A binder for this DinB family protein from a Chloroflexota bacterium faces a mixed chemical problem. The site is largely helical, with leucines and other nonpolar side chains lying among glutamates, arginines and lysines, so any greasy contact has charged neighbours to accommodate. The binder here is a nanobody, numbered sequentially along its chain. Every structure and binding verdict below comes from computation, not experiment.

Target sequence: MTGTVMAEALAHIYTLNHRNALEAVADLDEDKLRWRPPRSNSVAFNLWHIARWADHFQSILSTMTPTLRERIGATPELWTRAGYAAKWGFPQDGLGTVQTGMGMDEDASAKLALPAKPELLHYVTGAFELADRGVRLVRDDDLTQPAELDADRVPWLSSPTQYGTVGIWIATGIRHEARHLGMIEALKGASGLRGTVTV

Starting nanobody: EVQLVESGGGLVQAGGSLRLSCAASGRTDSVFLMGWFRQAPGKERTFVARIWPEYSVKYYADSVKGRFTISRDNAKNTVYLQMNSLKPEDTAIYYCAASDDIENPRETDYWGQGTQVTVSS

A model of the two together, with the target as the first chain:
Amino acid sequence: MTGTVMAEALAHIYTLNHRNALEAVADLDEDKLRWRPPRSNSVAFNLWHIARWADHFQSILSTMTPTLRERIGATPELWTRAGYAAKWGFPQDGLGTVQTGMGMDEDASAKLALPAKPELLHYVTGAFELADRGVRLVRDDDLTQPAELDADRVPWLSSPTQYGTVGIWIATGIRHEARHLGMIEALKGASGLRGTVTV
Amino acid sequence: EVQLVESGGGLVQAGGSLRLSCAASGRTDSVFLMGWFRQAPGKERTFVARIWPEYSVKYYADSVKGRFTISRDNAKNTVYLQMNSLKPEDTAIYYCAASDDIENPRETDYWGQGTQVTVSS
């Protein structure tokens, strides 16, 4: 079975998260990007977090099966190979699991000196492009293949088969990024801005 | 690798409009970032506007916000700069620039030849 209908549907939904995230922040100035209510993260943090997860997601996808490695080509995270943490003066530790912000201390996330919008967008769009390229190369017969993962690369695993298949890995990425996109829209509303008018 | 050709410059009265075009050719599928710079007589090149073409994300210098709009024609690999409410201080050679370096995007990897914009009072 060599069809692409289901893989194209998953890729469409996944890549739409990235377009929507960039649209949501398009008109925000630096003050609105950094604003945060108590005990919440800023729009800028949520955008960085989505991009970090997309970058990590694509790096795993690109080597998840022999077929995907051949078709996508092993694609190390842009974050590490371009040295973004060093470029931004970020510490190597304390940035959460796999430096994604996941599980990051609340006071530490509040103090994280994310760069100005143009520099943030250089990383975010680059990470999104790599993730979108990779997911668009997935075919239907990849979706059911086992996603056996290594705790060194996915340190939050409770078992090597936690995600089951390639298709579940992609679905998890869709869900996670959509959740943080929702947080961005809520933050815009809470700061007095107009949110997404169509939903 | 990537060639950039600007067009659309000319002479215009203050308050007028011009539309610049930048046609990209060659390995355009590798272009990560495009933008416009300008060089006034006796001055260094300065940033005007940029676009991340894949997502049509845009960013502007403060001096042109609200007056200039960068855009892209997906069918033609052409980037535009719509310049409205032109002022004499907008007089410059306008350069299209592009980068194909996702790790170190610097908008300055490739340059066009430039197109003259002259705004008369």
């Amino acid at each position: 079975m060599t069809g692409t209908v289901m893989a194209e549907a998953l890729a469409h939904i996944y890549t739409l998260n990235h377009r929507n995230a960039l649209e949501a922040v398009a008109d925000l100035d630096e003050d609105k990007l950094r604003w945060r209510p108590p005990r919440s993260n800023s729009v800028a943090f949520n955008l960085w977090h989505i991009a970090r997860w997309a970058d990590h997601f694509q790096s795993i996808l690109s080597t998840m099966t022999p077929t995907l490695r051949e078709r996508i080509g092993a694609t190390p995270e842009l974050w590490t190979r371009a040295g973004y943490a060093a470029k931004w003066g970020f510490p190597q530790d304390g940035l959460g699991t796999v430096q994604t912000g996941m599980g990051m201390d609340e006071d530490a996330s509040a103090k994280l000196a994310l760069p100005a919008k143009p520099e943030l967008l250089h990383y975010v769009t680059g990470a999104f492009e790599l993730a979108d390229r990779g997911v668009r190369l997935v075919r239907d017969d990849d979706l059911t293949q086992p996603a056996e993962l290594d705790a060194d690369r996915v340190p939050w695993l409770s078992s090597p088969t936690q995600y089951g298949t390639v298709g579940i890995w992609i679905a998890t990425g869709i869900r996670h990024e959509a959740r943080h996109l929702g947080m961005i829209e809520a933050l815009k509303g809470a700061s007095g801005l107009r949110g997404t008018v169509t939903v | 690798e990537v060639q950039l050709v600007e067009s659309g410059g000319g002479l215009v009265q203050a308050g007028g409009s011009l539309r610049l075009s930048c046609a990209a050719s060659g390995r355009t599928d590798s272009v990560f970032l495009m933008g416009w710079f300008r060089q006034a007589p006796g001055k260094e090149r300065t940033f005007v506007a940029r676009i991340w073409p894949e997502y049509s994300v845009k960013y502007y210098a403060d001096s042109v916000k609200g007056r200039f709009t960068i855009s892209r024609d997906n069918a033609k690999n052409t980037v535009y700069l719509q310049m409205n409410s032109l002022k004499p201080e907008d007089t410059a050679i306008y350069y299209c620039a592009a980068s194909d370096d996702i790790e170190n995007p610097r908008e300055t990897d490739y340059w066009g030849q430039g197109t003259q914009v002259t705004v008369s009072s």

Each candidate is made from, and judged against, the parent sequence, meaning the best design up to that point.

Val57, in the binder's CDR2, rests against the target's Leu22 and Leu121. If we make V57G, do we lose predicted affinity? Yes, it falls sharply, and the candidate has no reliable docked structure. Glycine probably leaves the leucines uncovered and may loosen the loop.

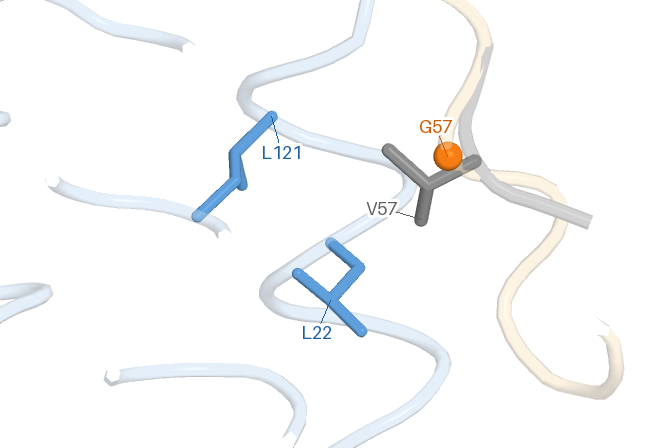
V57G overlaid on the parent's pose by target Leu22 and Leu121, with the old side chain gray, the new one orange and target residues blue. Here and below, any dashes link polar atoms that lie close in one sampled model; the text counts only contacts that most of the models share.

The binder's Tyr55 lies against the target's Arg19, Leu22, Thr125, Phe128 and Glu129, hydrogen bonding to Asp132 and the backbone of Phe128 and Glu129. Its Tyr59 touches the target's Pro118. What verdict would you give Y55S/Y59K? Very unfavourable; predicted binding drops steeply. No trustworthy pose emerges. Losing aromatic surface is a plausible cause, but neither swap can be blamed separately.

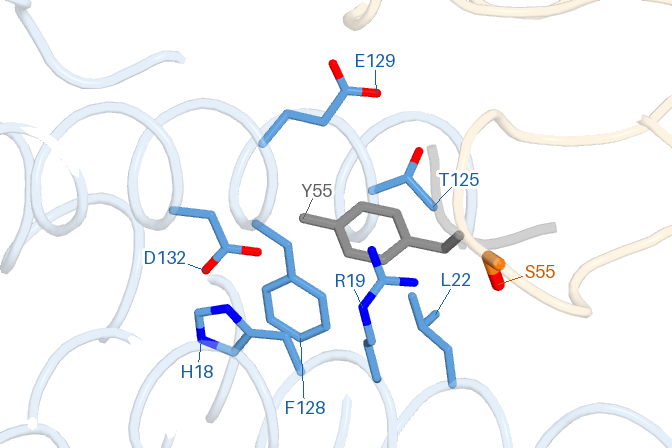
Y55S overlaid on the parent's pose, with target Arg19, Leu22, Phe128 and Asp132.

True or false: Y59I alone, replacing the ring on the target's Pro118, weakens predicted binding. True, and greatly. The candidate cannot be placed with confidence, which suggests that nonpolar character alone is not enough here.

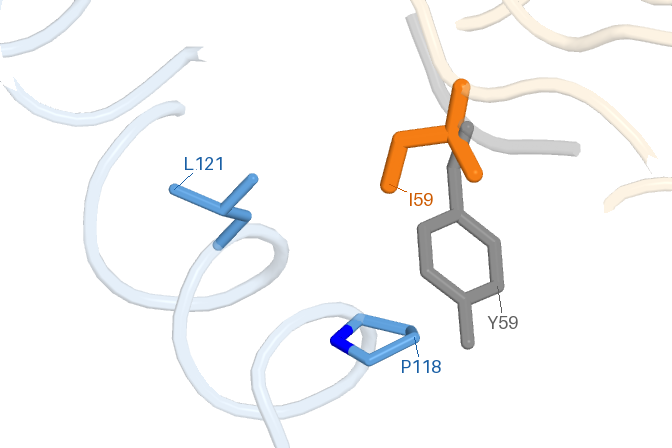
Y59I beside target Pro118 and Leu121.

If we replace that same ring on Pro118 through Y59V, do we lose modelled affinity? Yes, a great deal, again without a dependable pose. A short, branched side chain may be a poor substitute for a flat ring against proline.

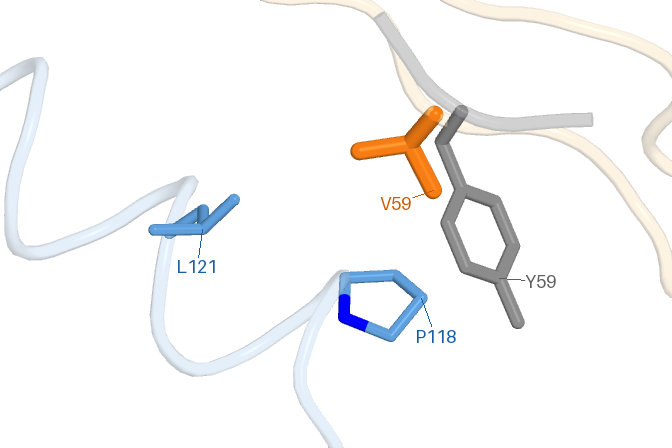
Y59V beside target Pro118 and Leu121.

The binder's Glu54 forms salt bridges with the target's Arg19 and Arg136, makes a backbone hydrogen bond to Arg19 and touches Glu129. In CDR3, Glu103 pairs with the target's Arg81, touches Ala82 and bonds through its backbone to Lys87. What verdict would you give E54H/E103Y? Favourable; predicted binding goes up, and this becomes the parent sequence. His54 hydrogen bonds to Glu129, while Tyr103 lies against the target's Pro76, Leu78, Arg81 and Leu130 and bonds to the Pro76 backbone. Removing an acid next to Glu129 and covering a nonpolar patch may outweigh the lost salt bridges, though the swaps' shares are unknown.

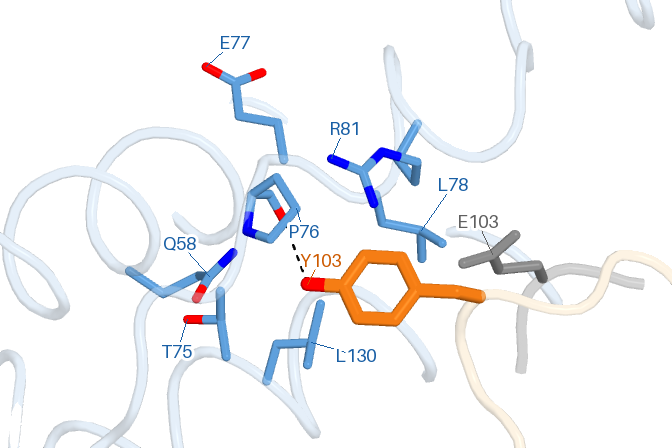
E103Y among target Pro76, Leu78, Arg81 and Leu130.

The binder's Phe32, in CDR1, now touches only the target's Glu129. True or false: F32K makes a weaker predicted binder. True, much weaker, with no credible pose. Lysine could in principle pair with glutamate, but the ring may matter more, perhaps by supporting the binder's own loops.

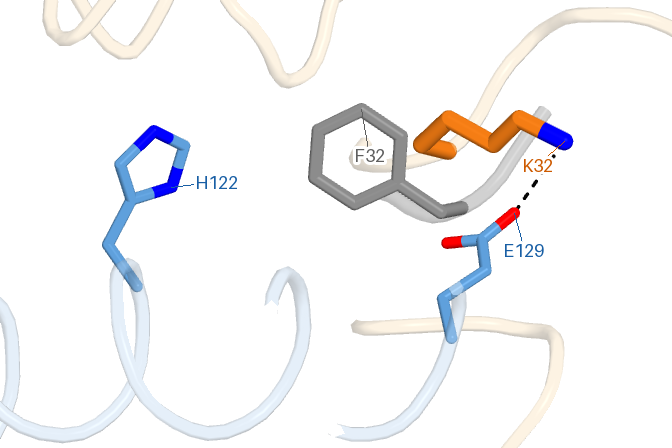
F32K near target His122 and Glu129.

The binder's Ile102 sits against the target's Leu78, Gly126, Glu129 and Leu130. If we make I102F, do we lose computed affinity? Yes, heavily. Phenylalanine loses Leu78 while keeping the rest, so a rigid ring probably fits this hollow less well than isoleucine.

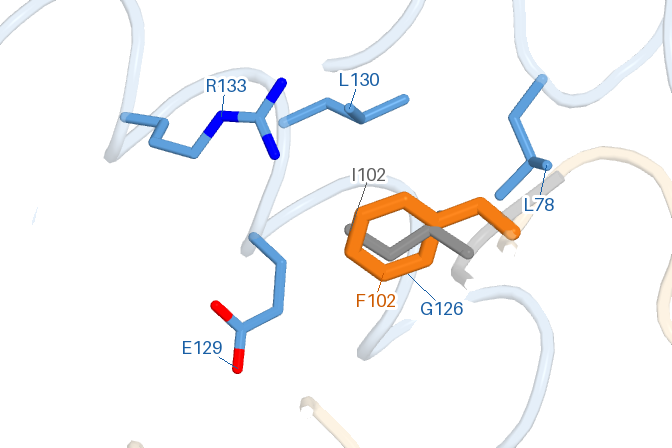
I102F with target Leu78, Gly126, Glu129 and Leu130.

What verdict would you give F32D/I102L, which replaces both the ring on Glu129 and the isoleucine between Leu78 and Leu130? Strongly unfavourable; predicted binding falls and the docking is unreliable. Aspartate may repel Glu129 and leucine branches differently, so either could be responsible.

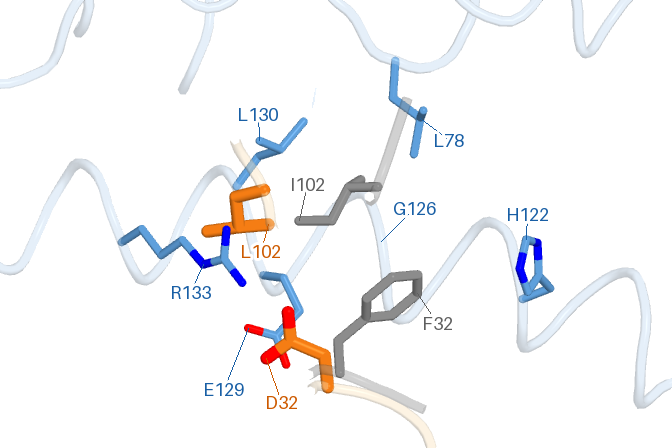
I102L and F32D overlaid on the parent's pose, with target Leu78, Glu129 and Leu130.

True or false: F32S/Y59R, replacing the rings on the target's Glu129 and Pro118, weakens modelled binding. True, by a wide margin. Ser32 only grazes the target's Glu129 and Arg133, and Arg59 hardly reaches Pro118. The nanobody shifts, and its Trp52 and Tyr55 lose contacts too, suggesting that one or both rings help seat it.

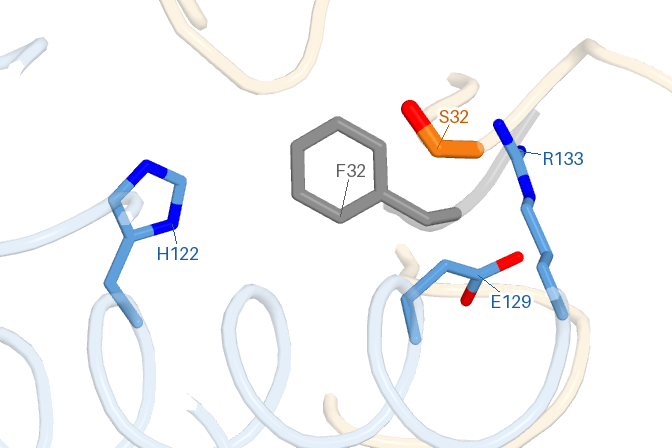
F32S near target Glu129 and Arg133.

The binder's His54 touches and hydrogen bonds to the target's Glu129. If we make H54Y, do we lose predicted affinity? Yes, it falls. Tyrosine still touches Glu129 but bonds through the backbone, and neighbouring Tyr55 loses its bond to that residue while gaining contact with the target's His18. Histidine's smaller, polar ring seems the better partner for the acid.

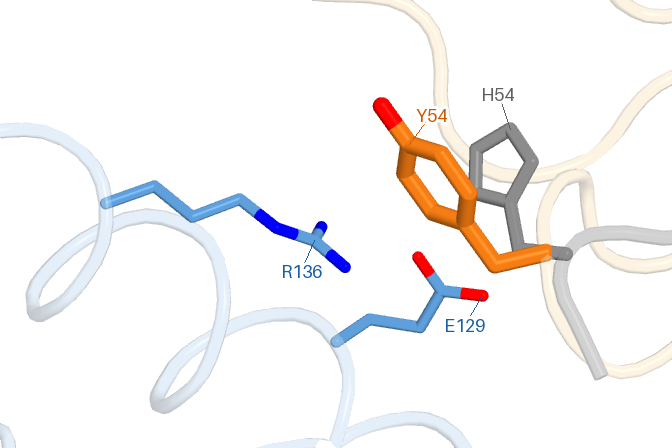
H54Y beside target Glu129 and Arg136.

What verdict would you give Y55W, replacing the tyrosine that spans the target's Arg19, Leu22 and Phe128 and bonds to Asp132? Very unfavourable; predicted binding goes far down. Tryptophan keeps broad contact and bonds to Glu129, but the bonds to Asp132 and the Phe128 backbone vanish. Tyrosine's hydroxyl probably matters as well as its ring.

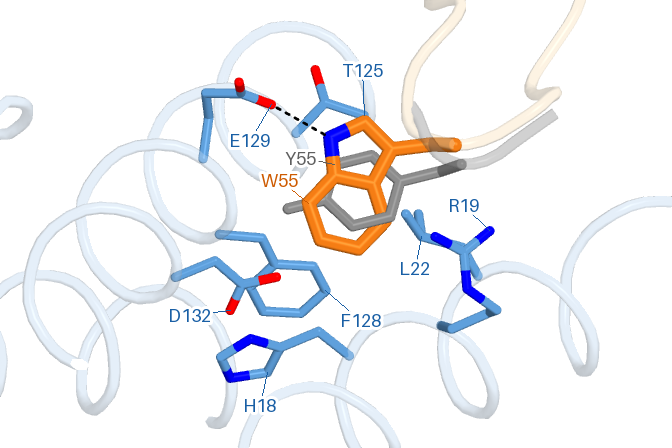
Y55W among target Arg19, Leu22, Phe128, Glu129 and Asp132.

The binder's Trp52 touches the target's Leu121 and Thr125 and hydrogen bonds to the latter. True or false: W52I makes a weaker predicted binder. False; it becomes a far stronger one in the model, and the new parent sequence. Ile52 meets the target's Leu22 and Thr125. The binder's Phe32 regains Thr125 and its Leu33 reaches His122 and Thr125, although Tyr55 gives up Thr125 and Glu129. The smaller side chain apparently lets CDR1 settle against the helix.

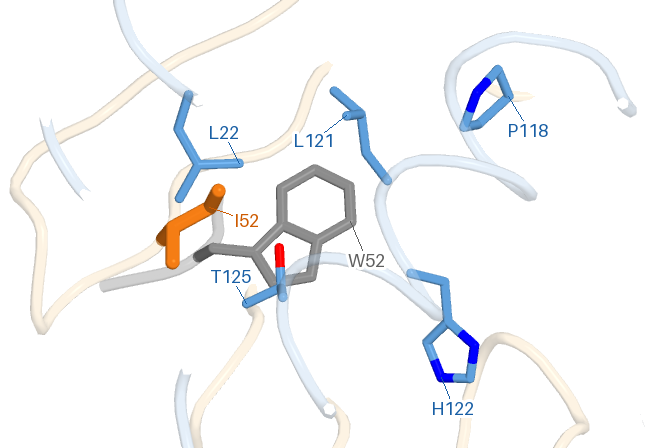
W52I with target Leu22, Leu121, His122 and Thr125.

In this parent, the binder's Tyr59 rests on the target's Ala26 and Leu121. If we make Y59V now, do we lose predicted affinity? Yes, though less drastically than before. Valine keeps both partners and adds the target's Lys117, but Ile52 loses Thr125 and the binder's Lys65 comes near the like-charged Lys117. Tyrosine may set the spacing for its neighbours.

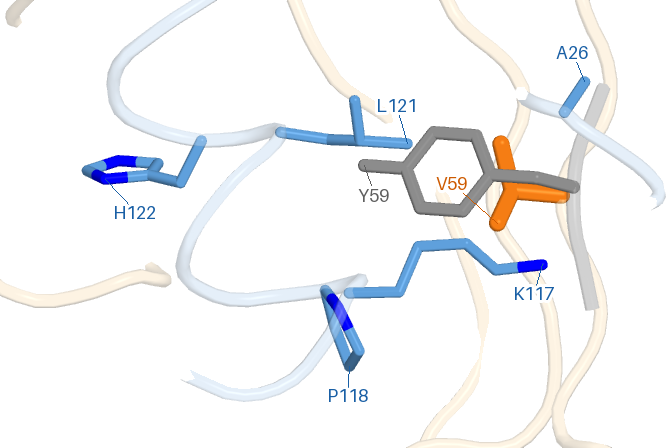
Y59V with target Ala26, Lys117 and Leu121.

The binder's Phe32 touches the target's Thr125 and Glu129, and its Pro105 touches Ala82, Tyr84 and Lys87. What verdict would you give F32Y/P105L? Strongly unfavourable; computed binding drops. Leu105 keeps proline's partners and Tyr32 bonds to Thr125 and the Gly126 backbone, yet the binder's Leu33 loses His122 and Thr125, and its Phe47 loses Pro118. The added hydroxyl may displace CDR1, or CDR3 may miss proline's stiffness; the pair cannot tell us which.

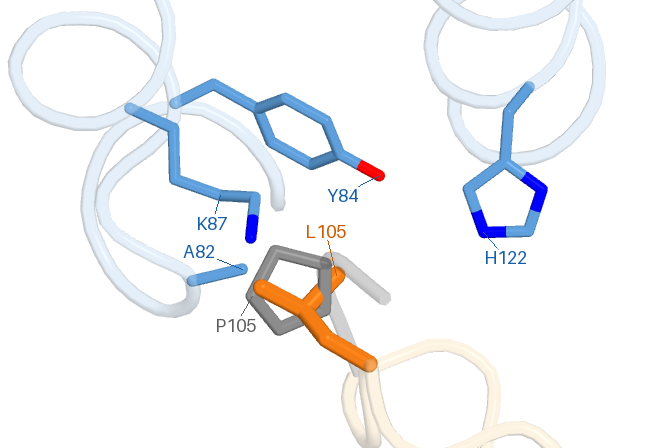
P105L with target Ala82, Tyr84 and Lys87.

True or false: Y59W, enlarging the ring on the target's Ala26 and Leu121, weakens predicted binding. True, markedly. Tryptophan keeps both contacts, but the binder's Leu33 leaves His122, its Arg50 loses a bond to the Pro118 backbone, and His54 no longer rests on Glu129. Extra bulk probably disturbs the surrounding fit.

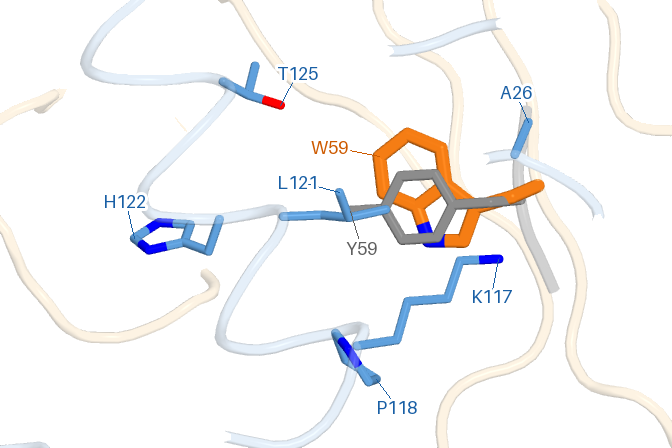
Y59W with target Ala26, Pro118, Leu121 and His122.

The best design overall carries W52I/E54H/E103Y. It has a confidently modelled interface and is predicted to bind far better than the start.

Final nanobody: EVQLVESGGGLVQAGGSLRLSCAASGRTDSVFLMGWFRQAPGKERTFVARIIPHYSVKYYADSVKGRFTISRDNAKNTVYLQMNSLKPEDTAIYYCAASDDIYNPRETDYWGQGTQVTVSS

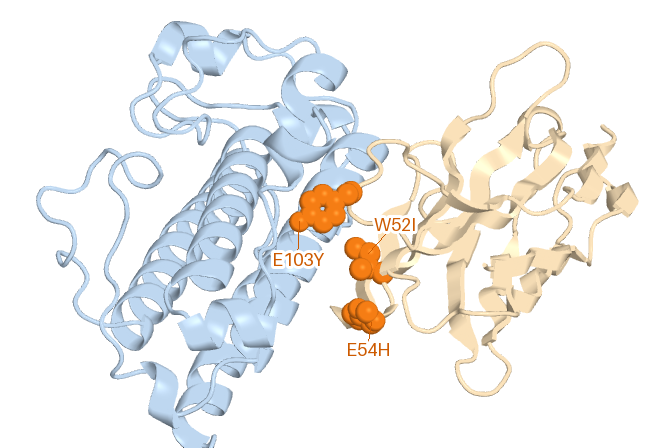
The final complex, with the target pale blue, the binder pale orange and the changed side chains as orange spheres.

The predictions favour a binder that covers this target's nonpolar patches with closely sized side chains. In CDR2, that means compact Ile52 and Val57 on the target's Leu22, His54 bonding to Glu129, Tyr55 reaching Asp132 and the Phe128 backbone, and Tyr59 over Ala26 and Leu121. CDR1's Phe32 and Leu33 cover the helix around the target's Thr125, while CDR3's Ile102 and Tyr103 cover Leu78 and Leu130. His54 and Tyr103 were only introduced together, and Pro105 was never changed alone.

The predictions disfavour glycine at binder position 57, larger rings at 54, 55 and 59, phenylalanine at 102, branched aliphatic side chains at 59 and lysine at 32. Even on this charged surface, shape and well-placed hydrogen bonds appear to count for more than simply offering opposite charges.